User: The target is an SCP2 domain-containing protein from Chloroflexota.

Target sequence: MSYKFPSPEWVKAFEEQINSSDAYANAAKTWEGDITLIIDGGPAIYLDLWHGKCRAAEYLTDPHAKNPEFKITADIEKWKKVLAGKLDPVQGMVTRQLKLDGNLVKIMKNVKAAQELVRCATRVPTTFE

Starting minibinder: SEAEEVLELMVQFMKDQFGPRLAREFAQEVRRQFGGTNLSEKQKIDRLYDIFAAAARKGLAEQAAAANQ

A model of the two together, with the target as the first chain:
């Protein structure tokens, strides 16, 4: 029942959590923008987020296979902190613990949506190698 | 101006995330660093992001210290 982070199975489970979350749907109701979450030196997770739904989620072996509006890069230890609830995603981007390629202002106007997205990720039963 | 709009958003973020004292300190530091300078809008925005990152790091450090009480 646990999914290895990162893996295609983990990404599928994450998509299911997003699309079953009323809290995310409400917080991200007006959000339009795709995002790639990049593990430094490793794979990435692409999310096509639109009006409170995840229209597609893809595990990427090439982290630059997509051209999303936002790329968020960190090493695995930072992602572990995010998934453990020990690093708020927007505070992480502001303090540059998570490297953001994209308009930080748009993200800062949507803090609750970012926080609810991470809460969806924390509901995926997760193991690390 | 664009720099002023970014600053207002940053001040509100600091207040919401870290409270009014740190938001006020952030705004004061911006005024201190911008005083008597002739910066372009791009230079203002770049410097704002640097000051903001430092202010947010201070906020995180204070939260971590309080959690260890």
């Amino acid at each position: 029942m646990s999914y290895k982070f990162p893996s295609p199975e983990w990404v599928k489970a994450f998509e299911e959590q997003i699309n079953s979350s009323d809290a995310y749907a409400n917080a991200a109701k007006t959000w339009e923008g795709d995002i790639t979450l990049i593990i430094d030196g490793g794979p990435a997770i692409y999310l096509d987020l639109w009006h409170g739904k995840c229209r597609a989620a893809e595990y990427l072996t090439d982290p630059h296979a997509k051209n999303p509006e936002f790329k968020i890069t960190a090493d695995i230890e930072k992602w572990k902190k995010v998934l453990a609830g020990k690093l708020d995603p927007v505070q992480g981007m502001v303090t540059r613990q998570l490297k953001l390629d994209g308009n930080l202002v748009k993200i800062m106007k949507n803090v609750k949506a970012a926080q609810e997205l991470v809460r969806c990720a924390t509901r995926v039963p997760t193991t690390f190698e | 101006s664009e720099a002023e709009e970014v600053l207002e958003l940053m001040v509100q973020f600091m207040k919401d995330q870290f409270g009014p004292r740190l938001a006020r300190e952030f705004a004061q530091e911006v005024r201190r660093q911008f005083g008597g300078t002739n910066l372009s809008e791009k230079q203002k925005i770049d410097r704002l992001y640097d000051i903001f990152a430092a202010a947010a790091r201070k906020g995180l450090a204070e939260q971590a210290a309080a959690a260890n009480q």

All structures and binding outcomes here are computational predictions, not measurements.

Can you check whether F18L gives the target a stronger partner than the starting parent?

Expert: No, a far weaker one is predicted. Phe18, on binder helix 1, rests against target Gln91, and with leucine there the binder has no reliable placement. The flat aromatic ring may support the glutamine in a way that a smaller, branched side chain cannot.

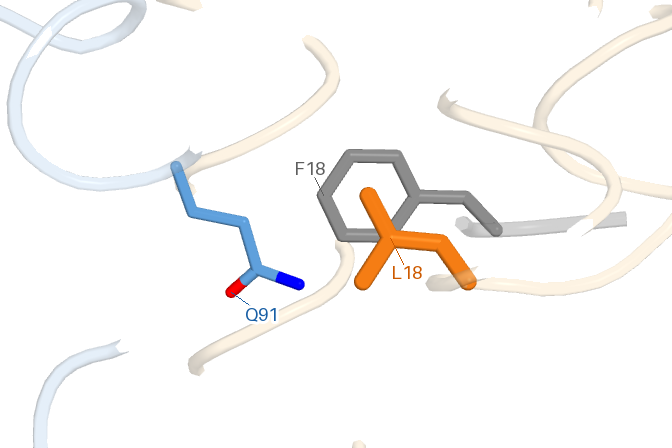
F18L beside target Gln91, with the old side chain gray, the new one orange and the target residue blue. Throughout, dashed lines are the polar contacts of just the one model drawn; the discussion ignores those that don't recur across predictions.

User: Y49F: good idea or bad idea for binding?

Expert: Neither, really. Predicted binding holds about steady, so the parent stays. On binder helix 3, Tyr49 touches target Leu104, while phenylalanine also reaches Val105 and Met108. Other contacts shift: binder Glu2 gains a salt bridge to target Lys109, but binder Gln17 loses its hydrogen bond to target Gln91, and binder Asp50 its salt bridge to target Arg96. The gains and losses may cancel.

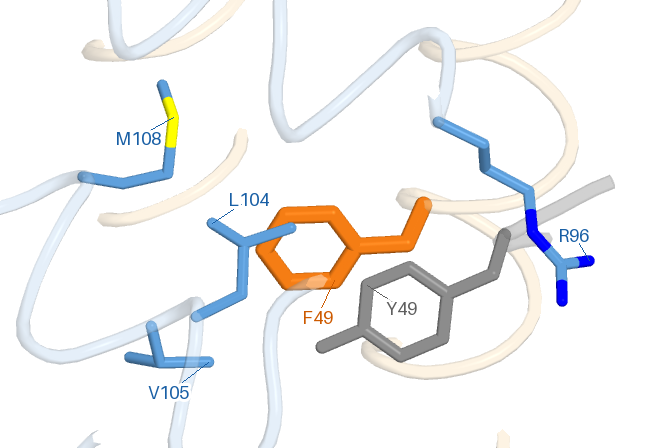
Y49F with target Arg96, Leu104, Val105 and Met108.

User: With A56H, is binding tightened or loosened?

Expert: Loosened, by the look of the prediction. Ala56 on binder helix 3 only grazes target Val94 and Thr95, and the histidine design cannot be positioned with confidence. A rigid, polar ring is perhaps a poor match for the methyl groups of those target residues.

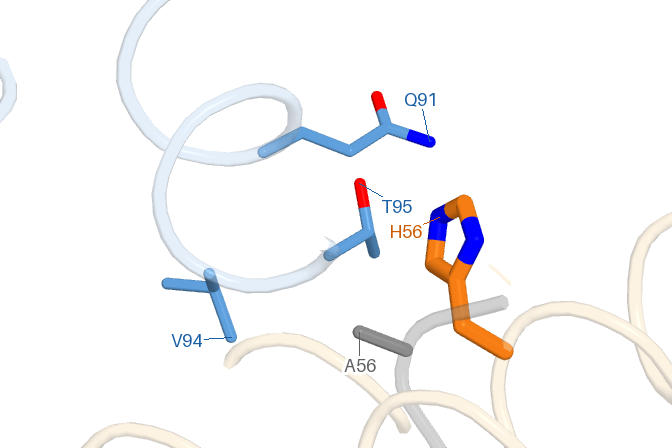
A56H with target Gln91, Val94 and Thr95.

User: I wonder how M10S/Q17M affects the binder's recognition of the target.

Expert: Predicted recognition suffers greatly. On the parent's helix 1, Met10 brushes target Met108 and Gln17 hydrogen-bonds to target Gln91. No dependable complex emerges for the new design. Serine offers less nonpolar surface and methionine lacks glutamine's amide, so either replacement could be responsible.

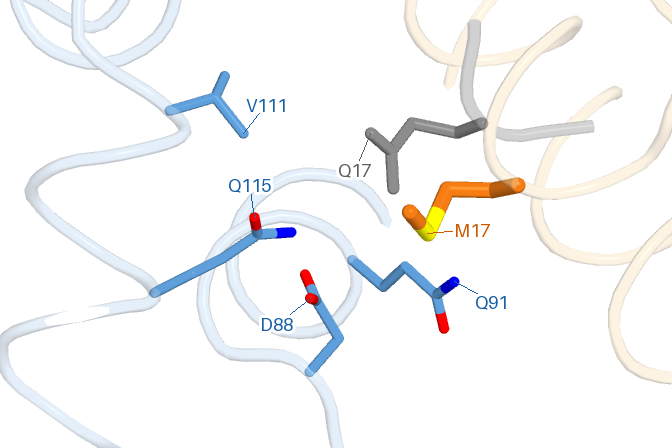
Q17M with target Asp88, Gln91, Val111 and Gln115.

User: Weaker or stronger: the binder with D50K?

Expert: Weaker, as modelled. Asp50 on binder helix 3 forms a salt bridge with target Arg96. Lysine reverses the charge and plausibly turns attraction into repulsion, although where this design sits is uncertain.

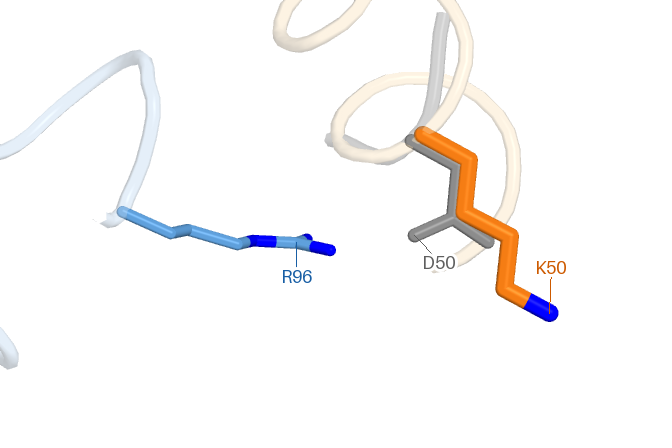
D50K laid onto the parent's pose, near target Arg96.

User: Is F13N/Q17N expected to be affinity-enhancing or affinity-reducing?

Expert: Expected to be reducing. Phe13 on binder helix 1 nestles among target Val90, Gln91, Val94, Met108 and Val111, and binder Gln17 hydrogen-bonds to that same Gln91. The new contacts are too uncertain to describe. Asparagine may be too small and polar for the first role and too short for the second, but this design cannot separate the effects.

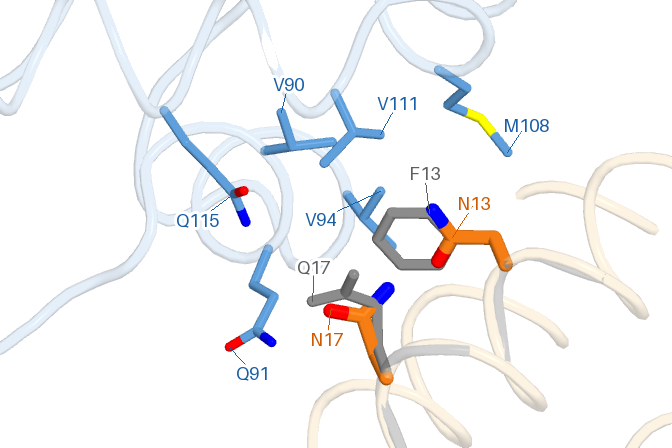
F13N/Q17N laid onto the parent's pose, with target Val90, Gln91, Val94, Met108, Val111 and Gln115.

User: Could you check whether Q17K gives the target a stronger partner than the parent?

Expert: No, a weaker one, according to the prediction. The amide of binder Gln17 hydrogen-bonds to target Gln91, whereas the lysine design has no convincing bound arrangement. Glutamine can both donate and accept hydrogen bonds. Lysine can only donate and brings a positive charge, which may suit this spot less well.

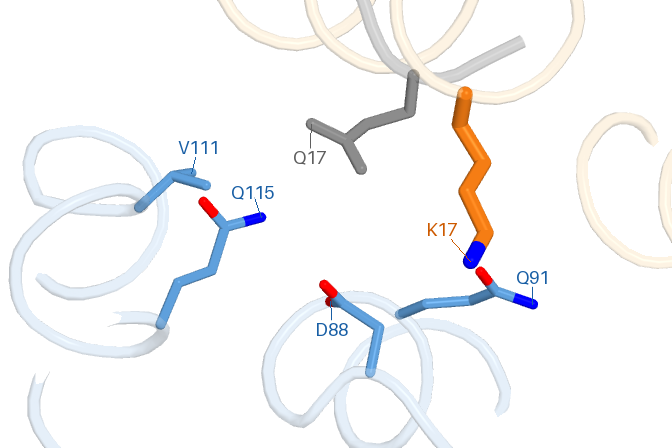
Q17K with target Asp88, Gln91, Val111 and Gln115.

User: F13T: good idea or bad idea?

Expert: Bad idea; predicted binding drops sharply, and the binder's position becomes unclear. Here binder Phe13 changes alone, which points to the importance of its ring. Threonine probably cannot fill the target's patch of valines and methionine, and it is also less suited to a helix.

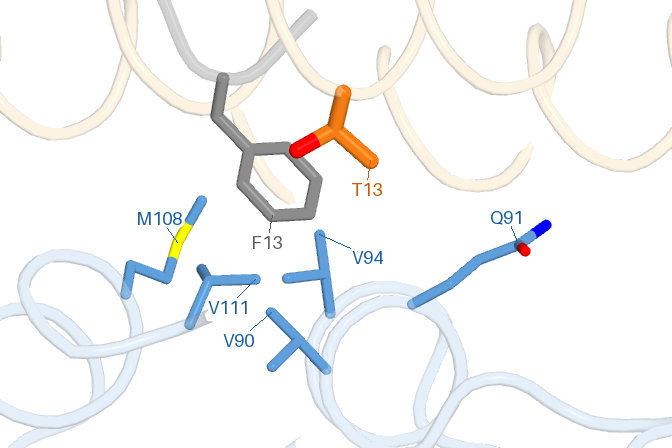
F13T with target Val90, Gln91, Val94, Met108 and Val111.

User: With A53N/L60H, is the hold on the target tightened or loosened?

Expert: Loosened, the prediction suggests. On binder helix 3, Ala53 lightly contacts target Val94, Thr95 and Arg96, while Leu60 leans on target Gln91. Neither new side chain can be placed reliably. Asparagine might crowd a close approach between the proteins, and histidine might fit less well than leucine, but the loss cannot be assigned to either.

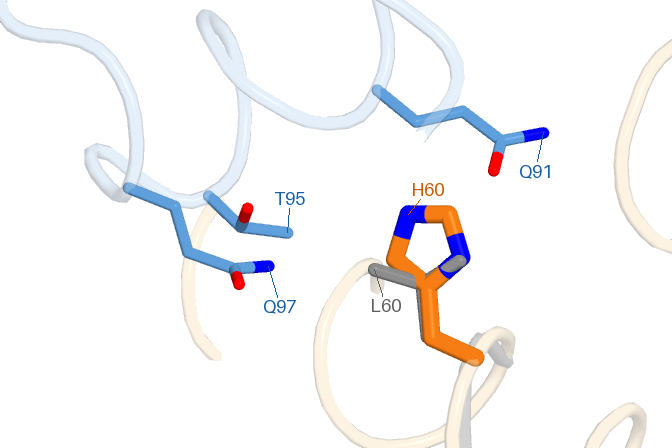
L60H laid onto the parent's pose, with target Gln91, Thr95 and Gln97.

User: Can you help me understand the effect of A56I on recognition?

Expert: Predicted recognition improves, and this design becomes the parent. Where binder Ala56 hardly reaches the target, isoleucine settles against target Gln91, Val94 and Thr95. Binder Ala53 also closes in on Val94, although binder Phe13 loses touch with that valine and binder Asp50 gives up its salt bridge to target Arg96. Given the histidine result, position 56 seems to reward aliphatic bulk more than size alone.

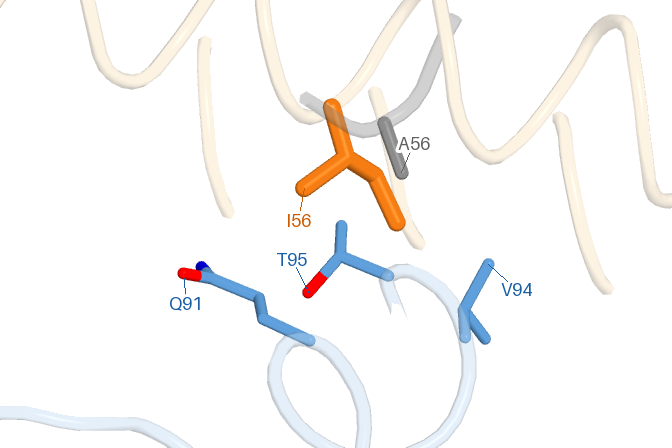
A56I with target Gln91, Val94 and Thr95.

User: Weaker or stronger: this parent with E5M/Q17N?

Expert: Much weaker, as computed. Glu5 on binder helix 1 forms a salt bridge with target Lys109; methionine lies against that lysine but offers no opposite charge. Binder Asn17, one carbon shorter than glutamine, only skims target Gln91 and makes no hydrogen bond to it. Both polar interactions disappear together, so each may contribute.

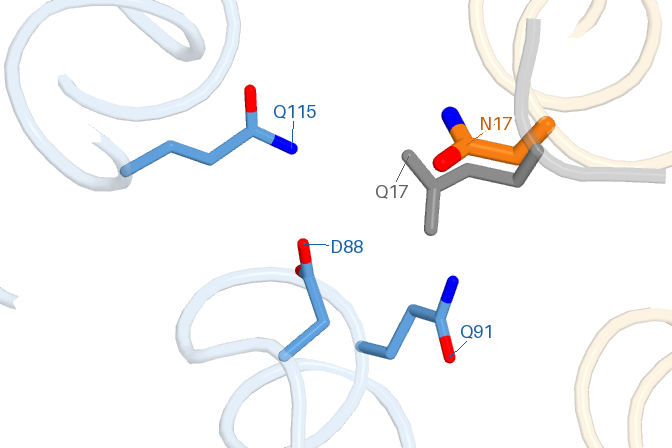
Q17N with target Asp88, Gln91 and Gln115.

User: Is E5Q expected to enhance or reduce affinity?

Expert: It is expected to reduce it. Glutamine has nearly the shape of binder Glu5 but is neutral, and the salt bridge to target Lys109 dwindles to a faint contact. That suggests the negative charge is useful in this parent.

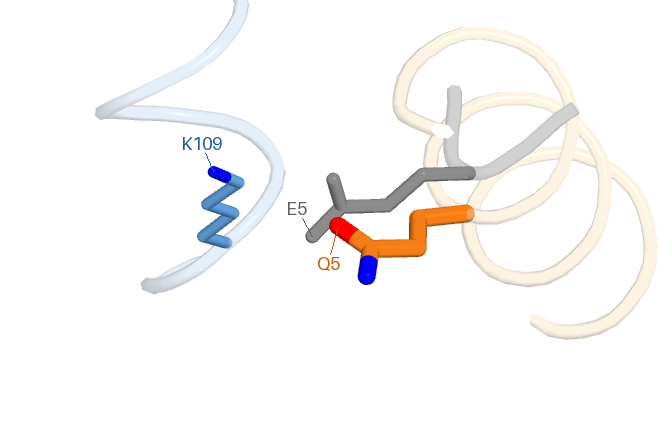
E5Q with target Lys109.

User: Does F52L/L60R give the target a stronger partner than the parent?

Expert: Yes, a far stronger one is predicted, and both replacements join A56I in the new parent. On binder helix 3, the previous parent's Leu60 scarcely meets target Gln91. Arginine, long and rich in hydrogen-bond donors, bonds to both Gln91 and the backbone of target Lys86. Binder Leu52 keeps phenylalanine's contact with target Val94 but not the one with Met108. Elsewhere, binder Phe18 comes back against target Gln91, and binder Glu5 loses its salt bridge to target Lys109. The new hydrogen bonds are a plausible explanation, but neither replacement appears alone, so the credit belongs to the pair.

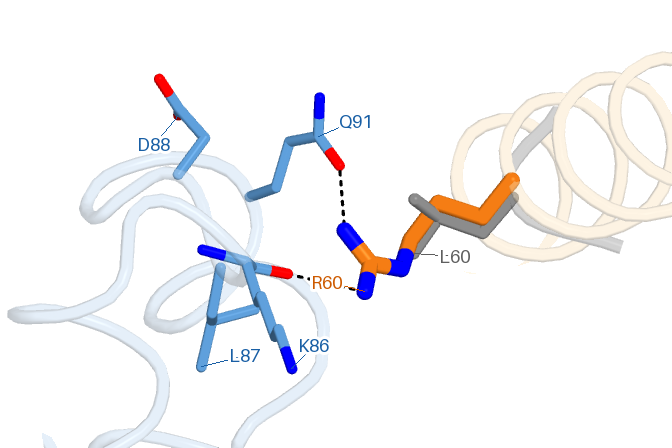
L60R with target Lys86, Leu87, Asp88 and Gln91.

User: Y49F on this parent: good idea or bad idea for binding?

Expert: Good idea; predicted affinity rises, and the replacement is carried forward. Binder Tyr49 here touches target Val94 and Leu104. Phenylalanine keeps both and adds Val105 and Met108, perhaps because a ring without the hydroxyl sits more comfortably on this nonpolar surface. This time no contacts are lost elsewhere, which may explain why the same replacement makes little difference in the starting design.

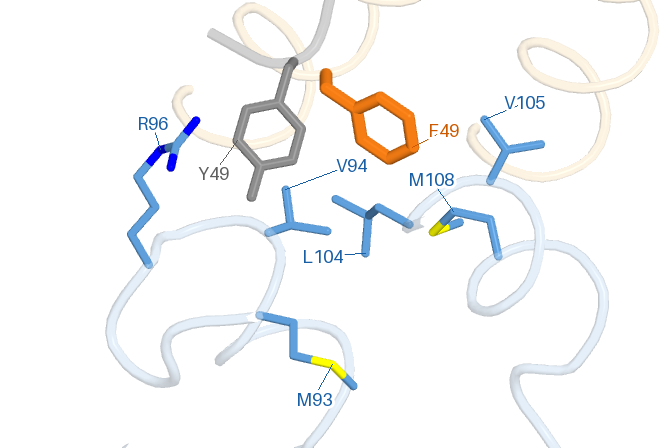
Y49F with target Met93, Val94, Arg96, Leu104, Val105 and Met108.

User: With E2Q/V6F, is binding tightened or loosened?

Expert: Loosened, going by the prediction. On binder helix 1, Glu2 forms a salt bridge with target Lys109, while glutamine makes no lasting contact. Binder Val6 just brushes target Val105, and phenylalanine presses against both Val105 and Lys109. The added packing may fail to repay the lost charge pair, or the large ring may itself be awkward here.

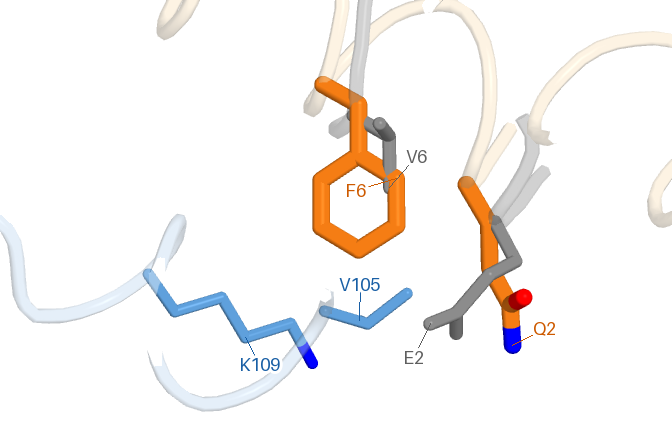
E2Q/V6F with target Val105 and Lys109.

User: I wonder what E5V does to the binder's recognition of the target.

Expert: Predicted recognition looks essentially the same, so the parent is kept. Binder Glu5 now makes only marginal contact with target Lys109, and valine has no consistent contact with the target. Since binder Glu2 pairs with that lysine in this parent, the charge at position 5 probably matters less than in the parent of E5Q.

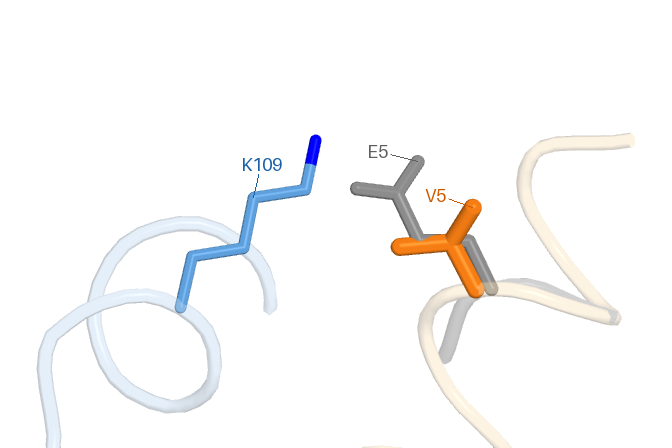
E5V with target Lys109.

User: Which design comes out best overall?

Expert: The one carrying Y49F/F52L/A56I/L60R. It is predicted to bind far better than the starting design, and its interface is modelled with confidence.

Its sequence: SEAEEVLELMVQFMKDQFGPRLAREFAQEVRRQFGGTNLSEKQKIDRLFDILAAAIRKGRAEQAAAANQ

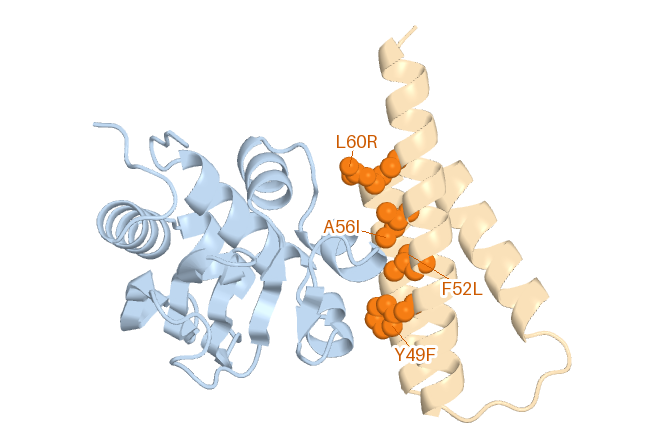
The whole final complex, with the target pale blue, the binder pale orange and the side chains that differ from the start as orange spheres.

User: What does this target want from a binder?

Expert: The predictions favor a nonpolar core presented by binder helices 1 and 3. Binder Phe13 supplies an aromatic ring for target Val90, Met108 and Val111, and binder Phe49 another for target Val94, Leu104, Val105 and Met108, though its advantage over tyrosine depends on the parent. Binder Leu52, Ala53 and Ile56 gather around target Val94, with a branched aliphatic side chain preferred at 56.

Around that core, they favor well-matched polar partners. Target Gln91 forms hydrogen bonds with binder Gln17 and Arg60 and lies against binder Phe18. The arginine, favored in combination with Leu52, also reaches the backbone of target Lys86, while binder Arg57 bonds to the backbone of target Thr95. Target Lys109 appears to want a glutamate nearby, at binder position 2 or 5.

In the binder, the predictions argue against small polar residues at 13, leucine at 18, histidine at 56, and lysine at 17 or 50. Every design that replaces Gln17 fares worse, though most carry a second replacement, and it seems best to keep whichever glutamate pairs with target Lys109.